# Nanobody substitutions on a helical face of a diguanylate cyclase

The target was a diguanylate cyclase from Thiodiazotropha, possibly a single domain of the protein. The site posed a mixed chemical problem: helices and adjoining loops placed aromatic and aliphatic side chains close to charged ones. A binder had to cover nonpolar surface without leaving nearby charges buried and unpaired.

Target sequence: MEQAIHQANRTNTAFTLIIMDVDHFKKINDELGHEIGDQVLMQLGIFLKGFLRSSDKIFRIGGEEFLILLYNTDEASSIDIAEEIRKGIEDLSLIPDRTVTVSIGVAGLSSVRDWKQWMNVCDKSLYEAKNLGRNRVVACEG

Starting nanobody (VHH), 113 residues: DVQLQASGGGSVQAGGSLRLSCVASQNLLIFPIIGWYRQVPGSQRERVALIFEERRTLAGSVEGRFTISRDNAKNSIYLQMNNLKPEDSAVYYCRALRGRSYWGQGTQVTVSS

The two are predicted to dock like this:
């Protein structure tokens, strides 16, 4: 959000962007049906809303992608938070007999100029998480 | 900050039962995930039982033998362990997850054959 960048400049407040993507979601839908896939996404939304603070923002930006904006949270702390999210989801066993995992990209605001660049940096981190084998957190290194 | 106090561990013969308790210093309703993990020396902690919303998830090795429950009025969660086996011997930890993980101090369960 452009408002987050403006607020950071005015108050020197740390913000971090997280993009989360459900690993192998097409395979879940193809093998178990879209009703099961929709239940997974709904349960993930419920988990994220309960896990995060009211000041944090959650957006669903695709079929299986979630965007999270962490207010007043630097990149290092955000990596720890993202790891807790990843591990929590793995432990939930959202589908009987199948572990559901997520890949996560993290990018702090301090290394970017605008929202579009911020999204691109975070998306590159997410892409690397998938390339390294999924079920992991990757952060942009300044 | 949240503090969790685990208790109820002990020594028991195979086939016996134990009930673990964990008391939280805060209202348990604010935690999306609460539950029990266990650890043997040299291994990572493994999930035993979780509560998420109204859903209870147990590890396959304890399904049918263990039951997780909660008492919100007492800010407590419980693990009822029946038909205990030597492989259930471990330190049991309660966990509450919101923003980060909060862990109890652990309680030792020892099952002799």
């Amino acid at each position: 959000m452009e408002q987050a960048i403006h607020q950071a400049n005015r108050t020197n407040t740390a913000f971090t962007l997280i993009i989360m993507d459900v690993d192998h979601f097409k395979k879940i839908n193809d093998e178990l049906g879209h009703e099961i896939g929709d239940q997974v996404l709904m349960q993930l939304g419920i988990f994220l809303k309960g896990f995060l603070r009211s000041s944090d923002k959650i957006f669903r930006i695709g079929g299986e992608e979630f965007l999270i904006l962490l207010y007043n949270t630097d990149e290092a702390s955000s990596i720890d938070i993202a790891e807790e999210i990843r591990k929590g989801i793995e432990d939930l066993s959202l589908i009987p007999d199948r572990t559901v995992t997520v890949s996560i990209g993290v990018a702090g605001l301090s290394s970017v100029r605008d929202w579009k660049q911020w999204m691109n940096v975070c998306d590159k981190s997410l892409y690397e998480a998938k390339n390294l084998g999924r079920n992991r957190v990757v952060a942009c290194e300044g | 900050d949240v503090q969790l106090q685990a208790s109820g561990g002990g020594s028991v013969q195979a086939g016996g039962s134990l009930r673990l308790s964990c008391v939280a210093s805060q209202n348990l309703l604010i935690f999306p995930i609460i539950g029990w993990y266990r650890q043997v020396p040299g291994s990572q902690r493994e999930r035993v039982a979780l509560i998420f919303e109204e859903r209870r998830t147990l590890a396959g090795s304890v399904e049918g033998r263990f039951t997780i429950s909660r008492d919100n009025a007492k800010n407590s969660i419980y693990l009822q362990m029946n038909n205990l086996k030597p492989e259930d011997s471990a330190v049991y930890y309660c966990r509450a997850l919101r923003g980060r993980s909060y862990w109890g101090q652990g309680t030792q369960v020892t099952v002799s054959s």

All structures were computed, and every statement about binding is a prediction drawn from a modeled interface rather than a measurement. Numbering runs sequentially along each chain, not by an antibody scheme, and substitutions always refer to the binder.

In the starting model, binder P32, I33, F52 and L97 covered a nonpolar patch formed by target I46, F47, G50, F51 and L92. Binder R95 formed salt bridges with target E84 and D91, while framework residues Y37 and R47 hydrogen-bonded to that aspartate. A script chose the substitutions and applied each set to the running best, initially the starting design.

## The CDR loops around the nonpolar patch

L50R/R100P likely made the binder far looser than the starting design. Binder L50 in CDR2 had rested against target D91, and R100 in CDR3 had only grazed target F51 and E84. The candidate yielded no reliable bound model, so its new contacts could not be read. Arginine may have crowded the framework contacts at target D91, or proline may have distorted CDR3. Neither substitution was kept.

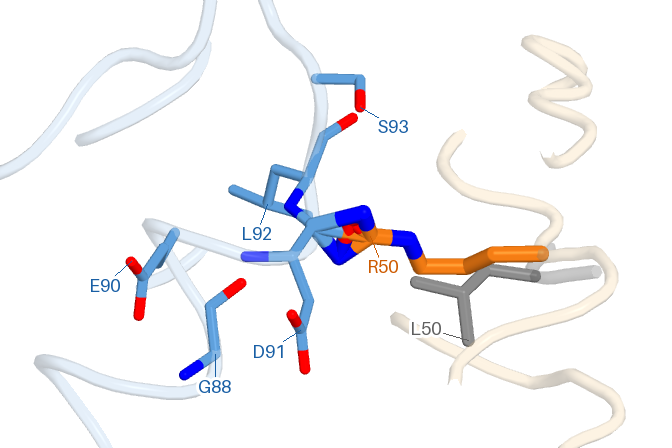
L50R is shown near target G88, E90, D91, L92 and S93, with the old side chain gray, the new one orange and target residues blue. Here and below, any dashes link polar atoms that lie close in one sampled model; the text counts only contacts that most of the models share.

With I30E/G99L installed, the binder was predicted to be superior, and it became the running best. Position 30 in CDR1 only brushed target G50 with either side chain. In CDR3, L99 retained the backbone hydrogen bond that glycine had made with target F51 and added contact with target R53 and I81. Binder R55 lost its hydrogen bond to target Q43. Leucine covering the isoleucine and the arginine's aliphatic stem was a plausible source of the gain, although the substitutions were not tested separately.

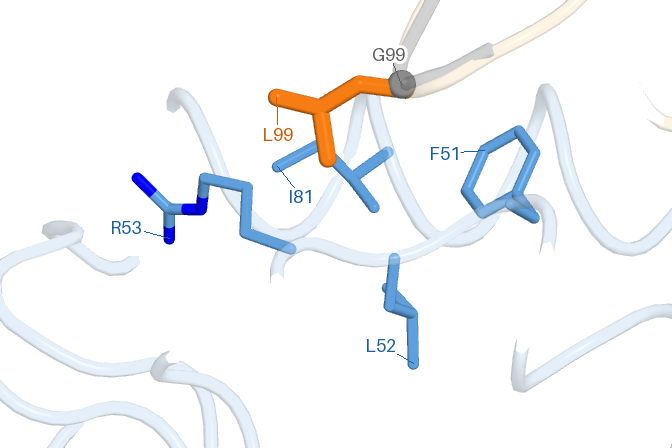
G99L is shown beside target F51, L52, R53 and I81.

Computed affinity following F52H/R55A, both in CDR2, turned out far lower. Binder F52 had lain against target Q43, I46, F47 and L92, whereas the smaller, more polar histidine reached only F47 and L92. Binder R55 had lightly touched target L92, S93 and L94, and alanine made no lasting contact. Reduced coverage of the nonpolar patch may explain the decline, but either substitution could have contributed. The pair was discarded.

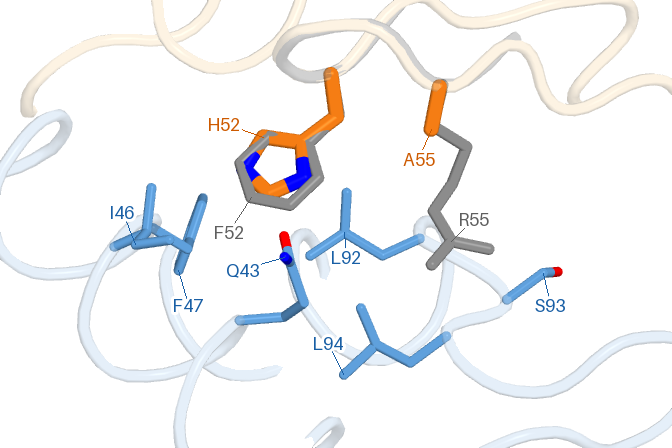
F52H and R55A are shown with target Q43, I46, F47, L92, S93 and L94.

P32V/L97P likely made the binder tighter than the running best, which it replaced. In CDR1, P32 had contacted target F47, G50 and F51, while V32 met target I46 and G50. In CDR3, P97 kept the leucine's contacts with target F51 and E84 but not F47.

The whole pose also shifted. Binder I33 moved from target G88 and L92 toward G50 and F51. Binder R47 gained a salt bridge with target D91 as binder Y37 lost its hydrogen bond there. With so much rearranged, this comparison could not assign the gain to either substitution.

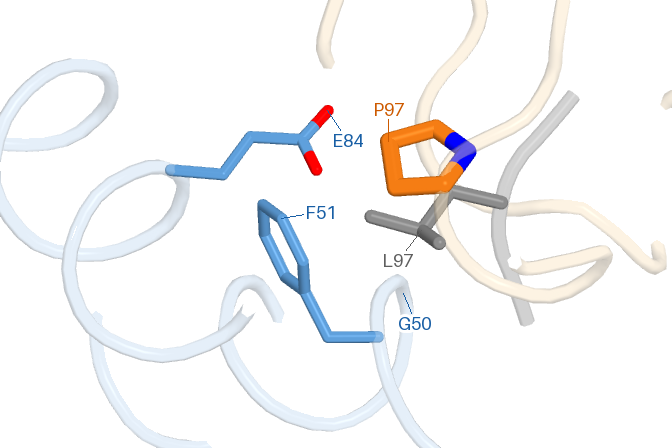
L97P is shown near target G50, F51 and E84, with the old binder laid onto the new pose.

## CDR2 beside the target's D91 and L92

With T57R installed, the binder was expected to be inferior, and threonine stayed. Binder T57 had hydrogen-bonded to the backbone of target D91 and nestled against both D91 and L92. Arginine kept the hydrogen bond and the D91 contact but lost L92. It formed no salt bridge despite the neighboring acid, which suggested that compact fit mattered more here than added positive charge.

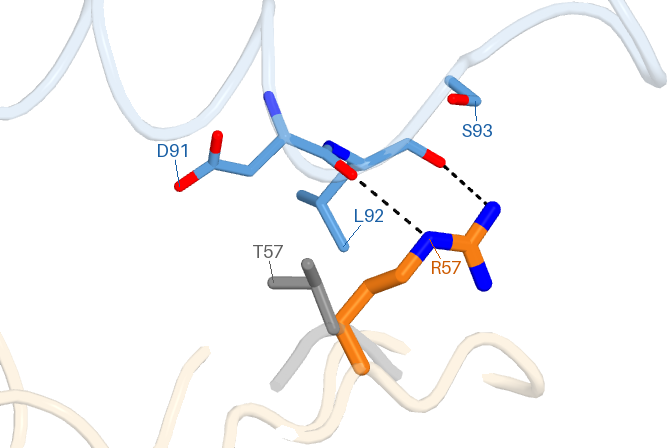
T57R is shown beside target D91, L92 and S93.

## CDR3 and its neighbors along the target's F47 to D56 stretch

Predicted affinity following I33H/R98Q turned out far lower, and the candidate was dropped. Binder I33 had covered target F47, G50 and F51. Histidine stayed against both phenylalanines and hydrogen-bonded to the F47 backbone, but lost G50. Binder R98 had hydrogen-bonded to the backbone of target K49, G50 and L52, whereas glutamine merely leaned on G50.

In CDR2, binder R55 traded target Q43 for the S93 backbone, E53 gained contact with target I46, and T57 lost its hydrogen bond. Both a polar ring on the aromatic patch and the loss of arginine's bonds near the helix end could have been costly.

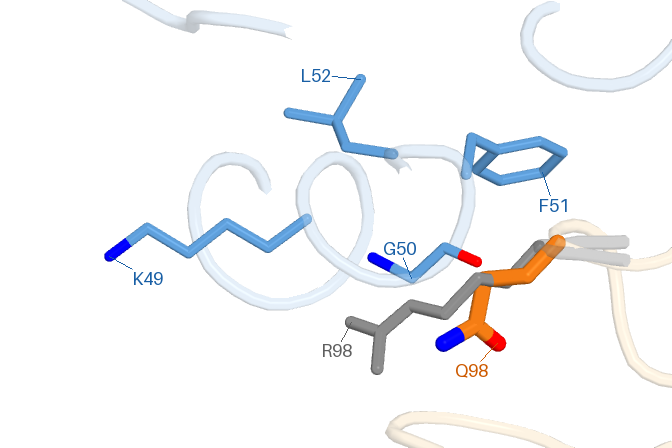
R98Q is shown near target K49, G50, F51 and L52.

P97H/R100D likely made the binder far looser than the running best and was not retained. Binder P97 had sat against target F51 and E84. In the shifted pose, binder R100 had formed a salt bridge with target D56, hydrogen-bonded to the F51 backbone, and lain against I81 and the like-charged R53. No dependable complex emerged for the candidate. Aspartate might have been repelled by target D56, though the histidine could also have fitted poorly.

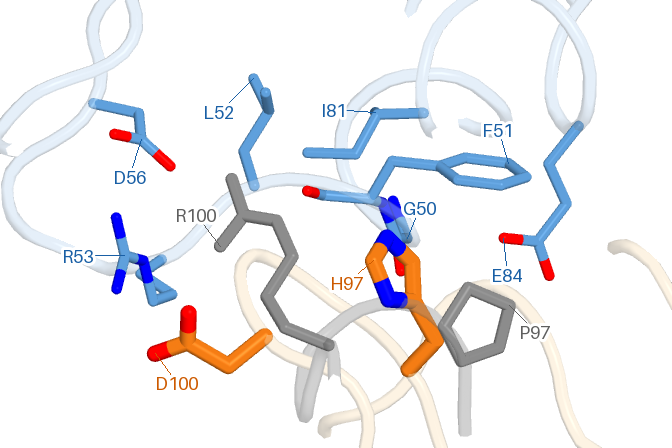
R100D and P97H are shown near target G50, F51, L52, R53, D56, I81 and E84, with the variant laid onto the earlier design's pose.

With R100Q alone installed, the binder was predicted to be far inferior, so arginine stayed. Glutamine held no persistent target contact, giving up the D56 salt bridge, the F51 hydrogen bond and the contacts with R53 and I81. Binder R98 gained contact and a backbone hydrogen bond with the like-charged target R53 but lost its bond to K49. Binder R95 lost target E84, and V32 lost target I46. The arginine at 100 therefore appeared to help hold CDR3 in this pose.

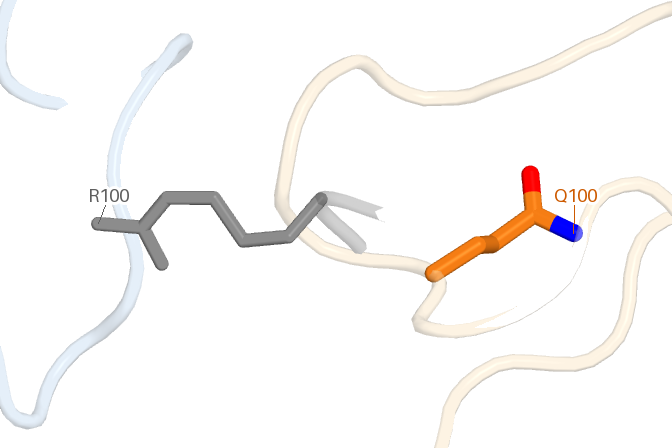
R100Q is shown with the old binder laid onto the new pose and no target residue close enough to be drawn.

Modeled affinity following L50F/R100D turned out far lower, and neither substitution was kept. Binder L50 had been touching target L92, and R100 had been paired with target D56. The model could not place this candidate with confidence. Since a neutral replacement at 100 had already fared badly, losing arginine may have been sufficient, leaving the effect of the bulkier phenylalanine unknown.

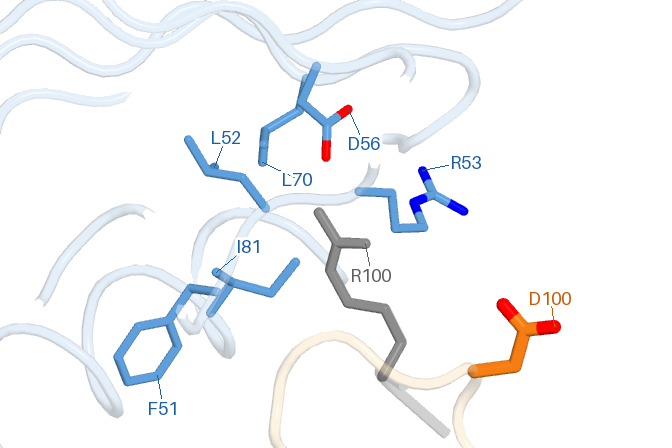
R100D is shown near target F51, L52, R53, D56, L70 and I81, with the variant laid onto the earlier design's pose.

T57M/R98E likely made the binder far looser than the running best, which stayed unchanged. The candidate had no trustworthy bound arrangement. Methionine removed the hydroxyl of binder T57 beside target D91, and glutamate replaced the arginine that had bonded to the target backbone at K49, G50 and L52. Exposed carbonyls at a helix end generally favor positive hydrogen-bond donors, which would fit both this result and the R98Q candidate. Neither, however, isolated position 98.

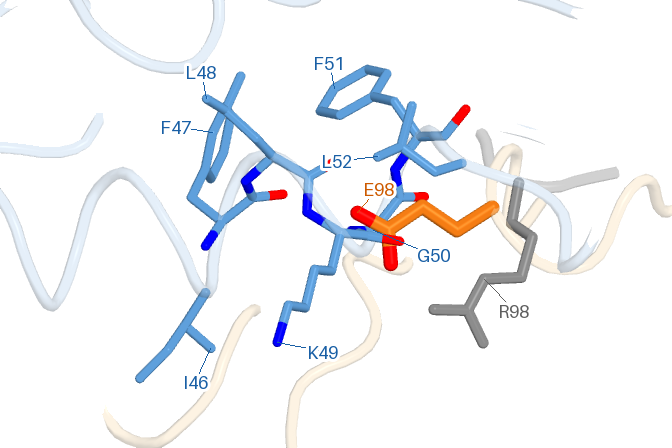
R98E is shown near target I46, F47, L48, K49, G50, F51 and L52, with the variant laid onto the earlier design's pose.

## CDR3 facing the target's E84 and F51

With R95W installed, the binder was expected to be far inferior, and it was set aside. Binder R95 had formed a salt bridge with target E84, which tryptophan only skimmed. Binder R98 also lost its hydrogen bonds to target K49 and G50, and R55 lost contact with target Q43. A large neutral ring apparently could not stand in for the charge pair.

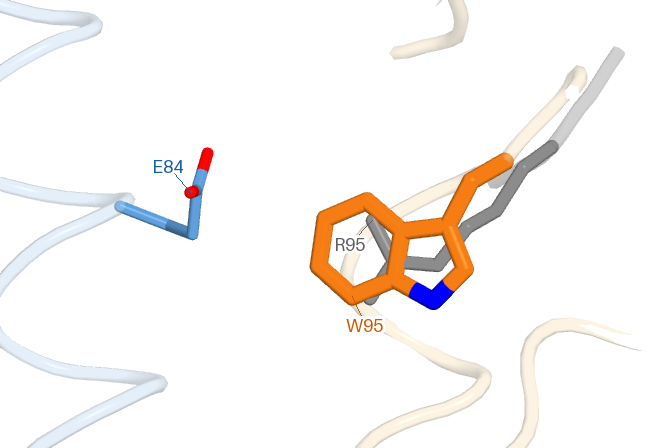
R95W is shown beside target E84.

Computed affinity following R56I/R95M turned out far lower, so both arginines stayed. Binder R56 in CDR2 had made only glancing contact with target L92, and isoleucine made none that persisted. Methionine at 95 gave up the salt bridge to target E84 without a replacement contact. Binder R98 lost its bonds to target K49 and L52, and R55 again left target Q43. The missing charge at 95 was the likelier cause, though R56I could not be excluded.

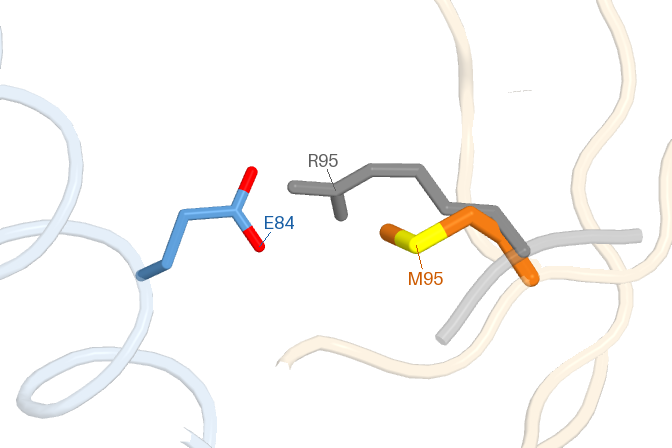
R95M is shown beside target E84.

P97L, which restored the original leucine, likely made the binder tighter and gave a new running best. Leucine kept the proline's contacts with target F51 and E84 and reached F47 again. The pose shifted once more: binder V32 exchanged target I46 for F47 and F51, while I33 left target G50 and F51 and returned to L92. The longer side chain seemed to cover the aromatic pair better. This design differed from the earlier I30E/G99L candidate only by P32V, implying that valine had been the useful half of P32V/L97P.

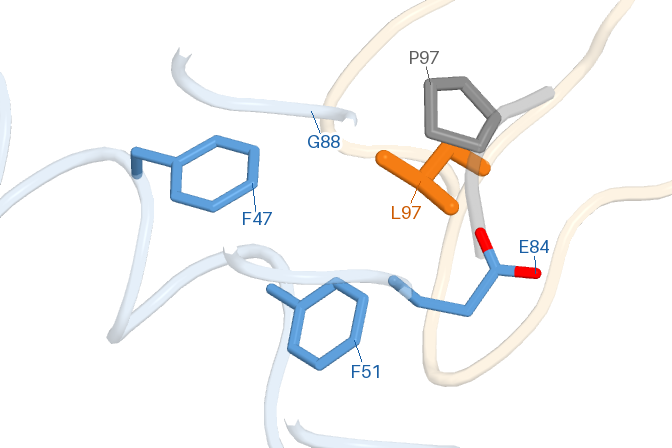
P97L is shown near target F47, F51, E84 and G88, with the old binder laid onto the new pose.

With R95L installed, the binder was predicted to be far inferior and was not carried forward. In this pose, binder R95 had bridged both target E84 and D91. Leucine made no sustained target contact, and binder L99 lost its contact with target L52. Every neutral replacement at 95, whether aromatic, flexible or branched, had now fared badly, pointing to a need for positive charge.

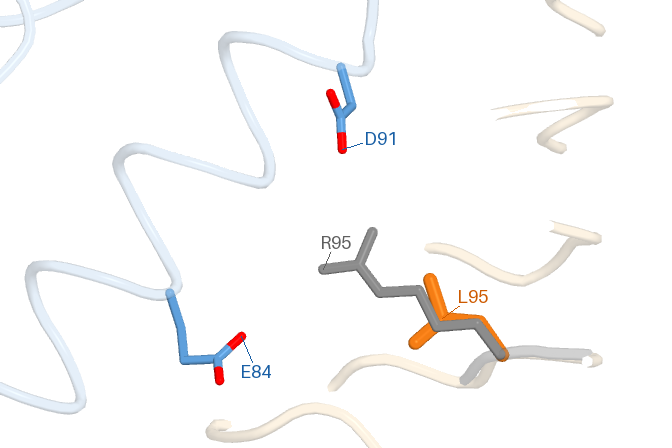
R95L is shown near target E84 and D91.

Predicted affinity following L99I turned out essentially unchanged, so leucine stayed. Isoleucine preserved the backbone hydrogen bond with target F51 and the contacts with target L52, R53 and I81. This position seemed indifferent to where a side chain of that size branched.

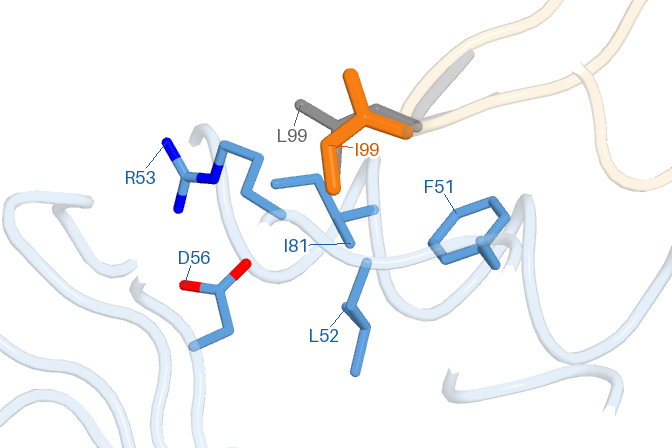
L99I is shown beside target F51, L52, R53, D56 and I81.

## The assembled interface

The best design overall carried I30E, P32V and G99L. It was predicted to bind far better than the starting nanobody, and its interface was modeled with confidence.

Final sequence: DVQLQASGGGSVQAGGSLRLSCVASQNLLEFVIIGWYRQVPGSQRERVALIFEERRTLAGSVEGRFTISRDNAKNSIYLQMNNLKPEDSAVYYCRALRLRSYWGQGTQVTVSS

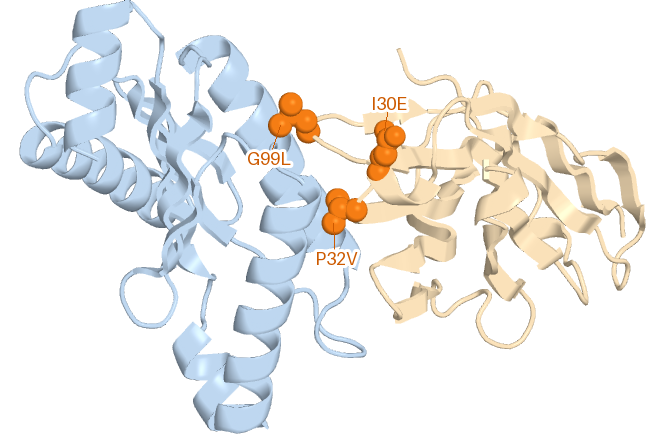
The whole final complex is shown with the target pale blue, the binder pale orange and the side chains that differ from the start as orange spheres.

## What this target asked of a binder

The predictions favored nonpolar coverage of target I46, F47, F51 and L92, supplied by binder V32, I33, F52 and L97. They also favored leucine or isoleucine at binder position 99, against target L52, R53 and I81, with its backbone bonded to F51.

The clearest polar preference was arginine at binder position 95, pairing with target E84 and D91. Binder Y37, R47, R55 and S101 added hydrogen bonds around the patch, although their individual contributions were not isolated. Binder R100 and T57, and less certainly R98, were worth retaining on the evidence of the shifted pose, even though none was a principal contact in the final model.

The predictions argued against neutral residues at binder position 95, proline in place of L97, and arginine at 57. Candidates that put histidine on the nonpolar patch or acids at 98 or 100 also fared badly, though always alongside another substitution.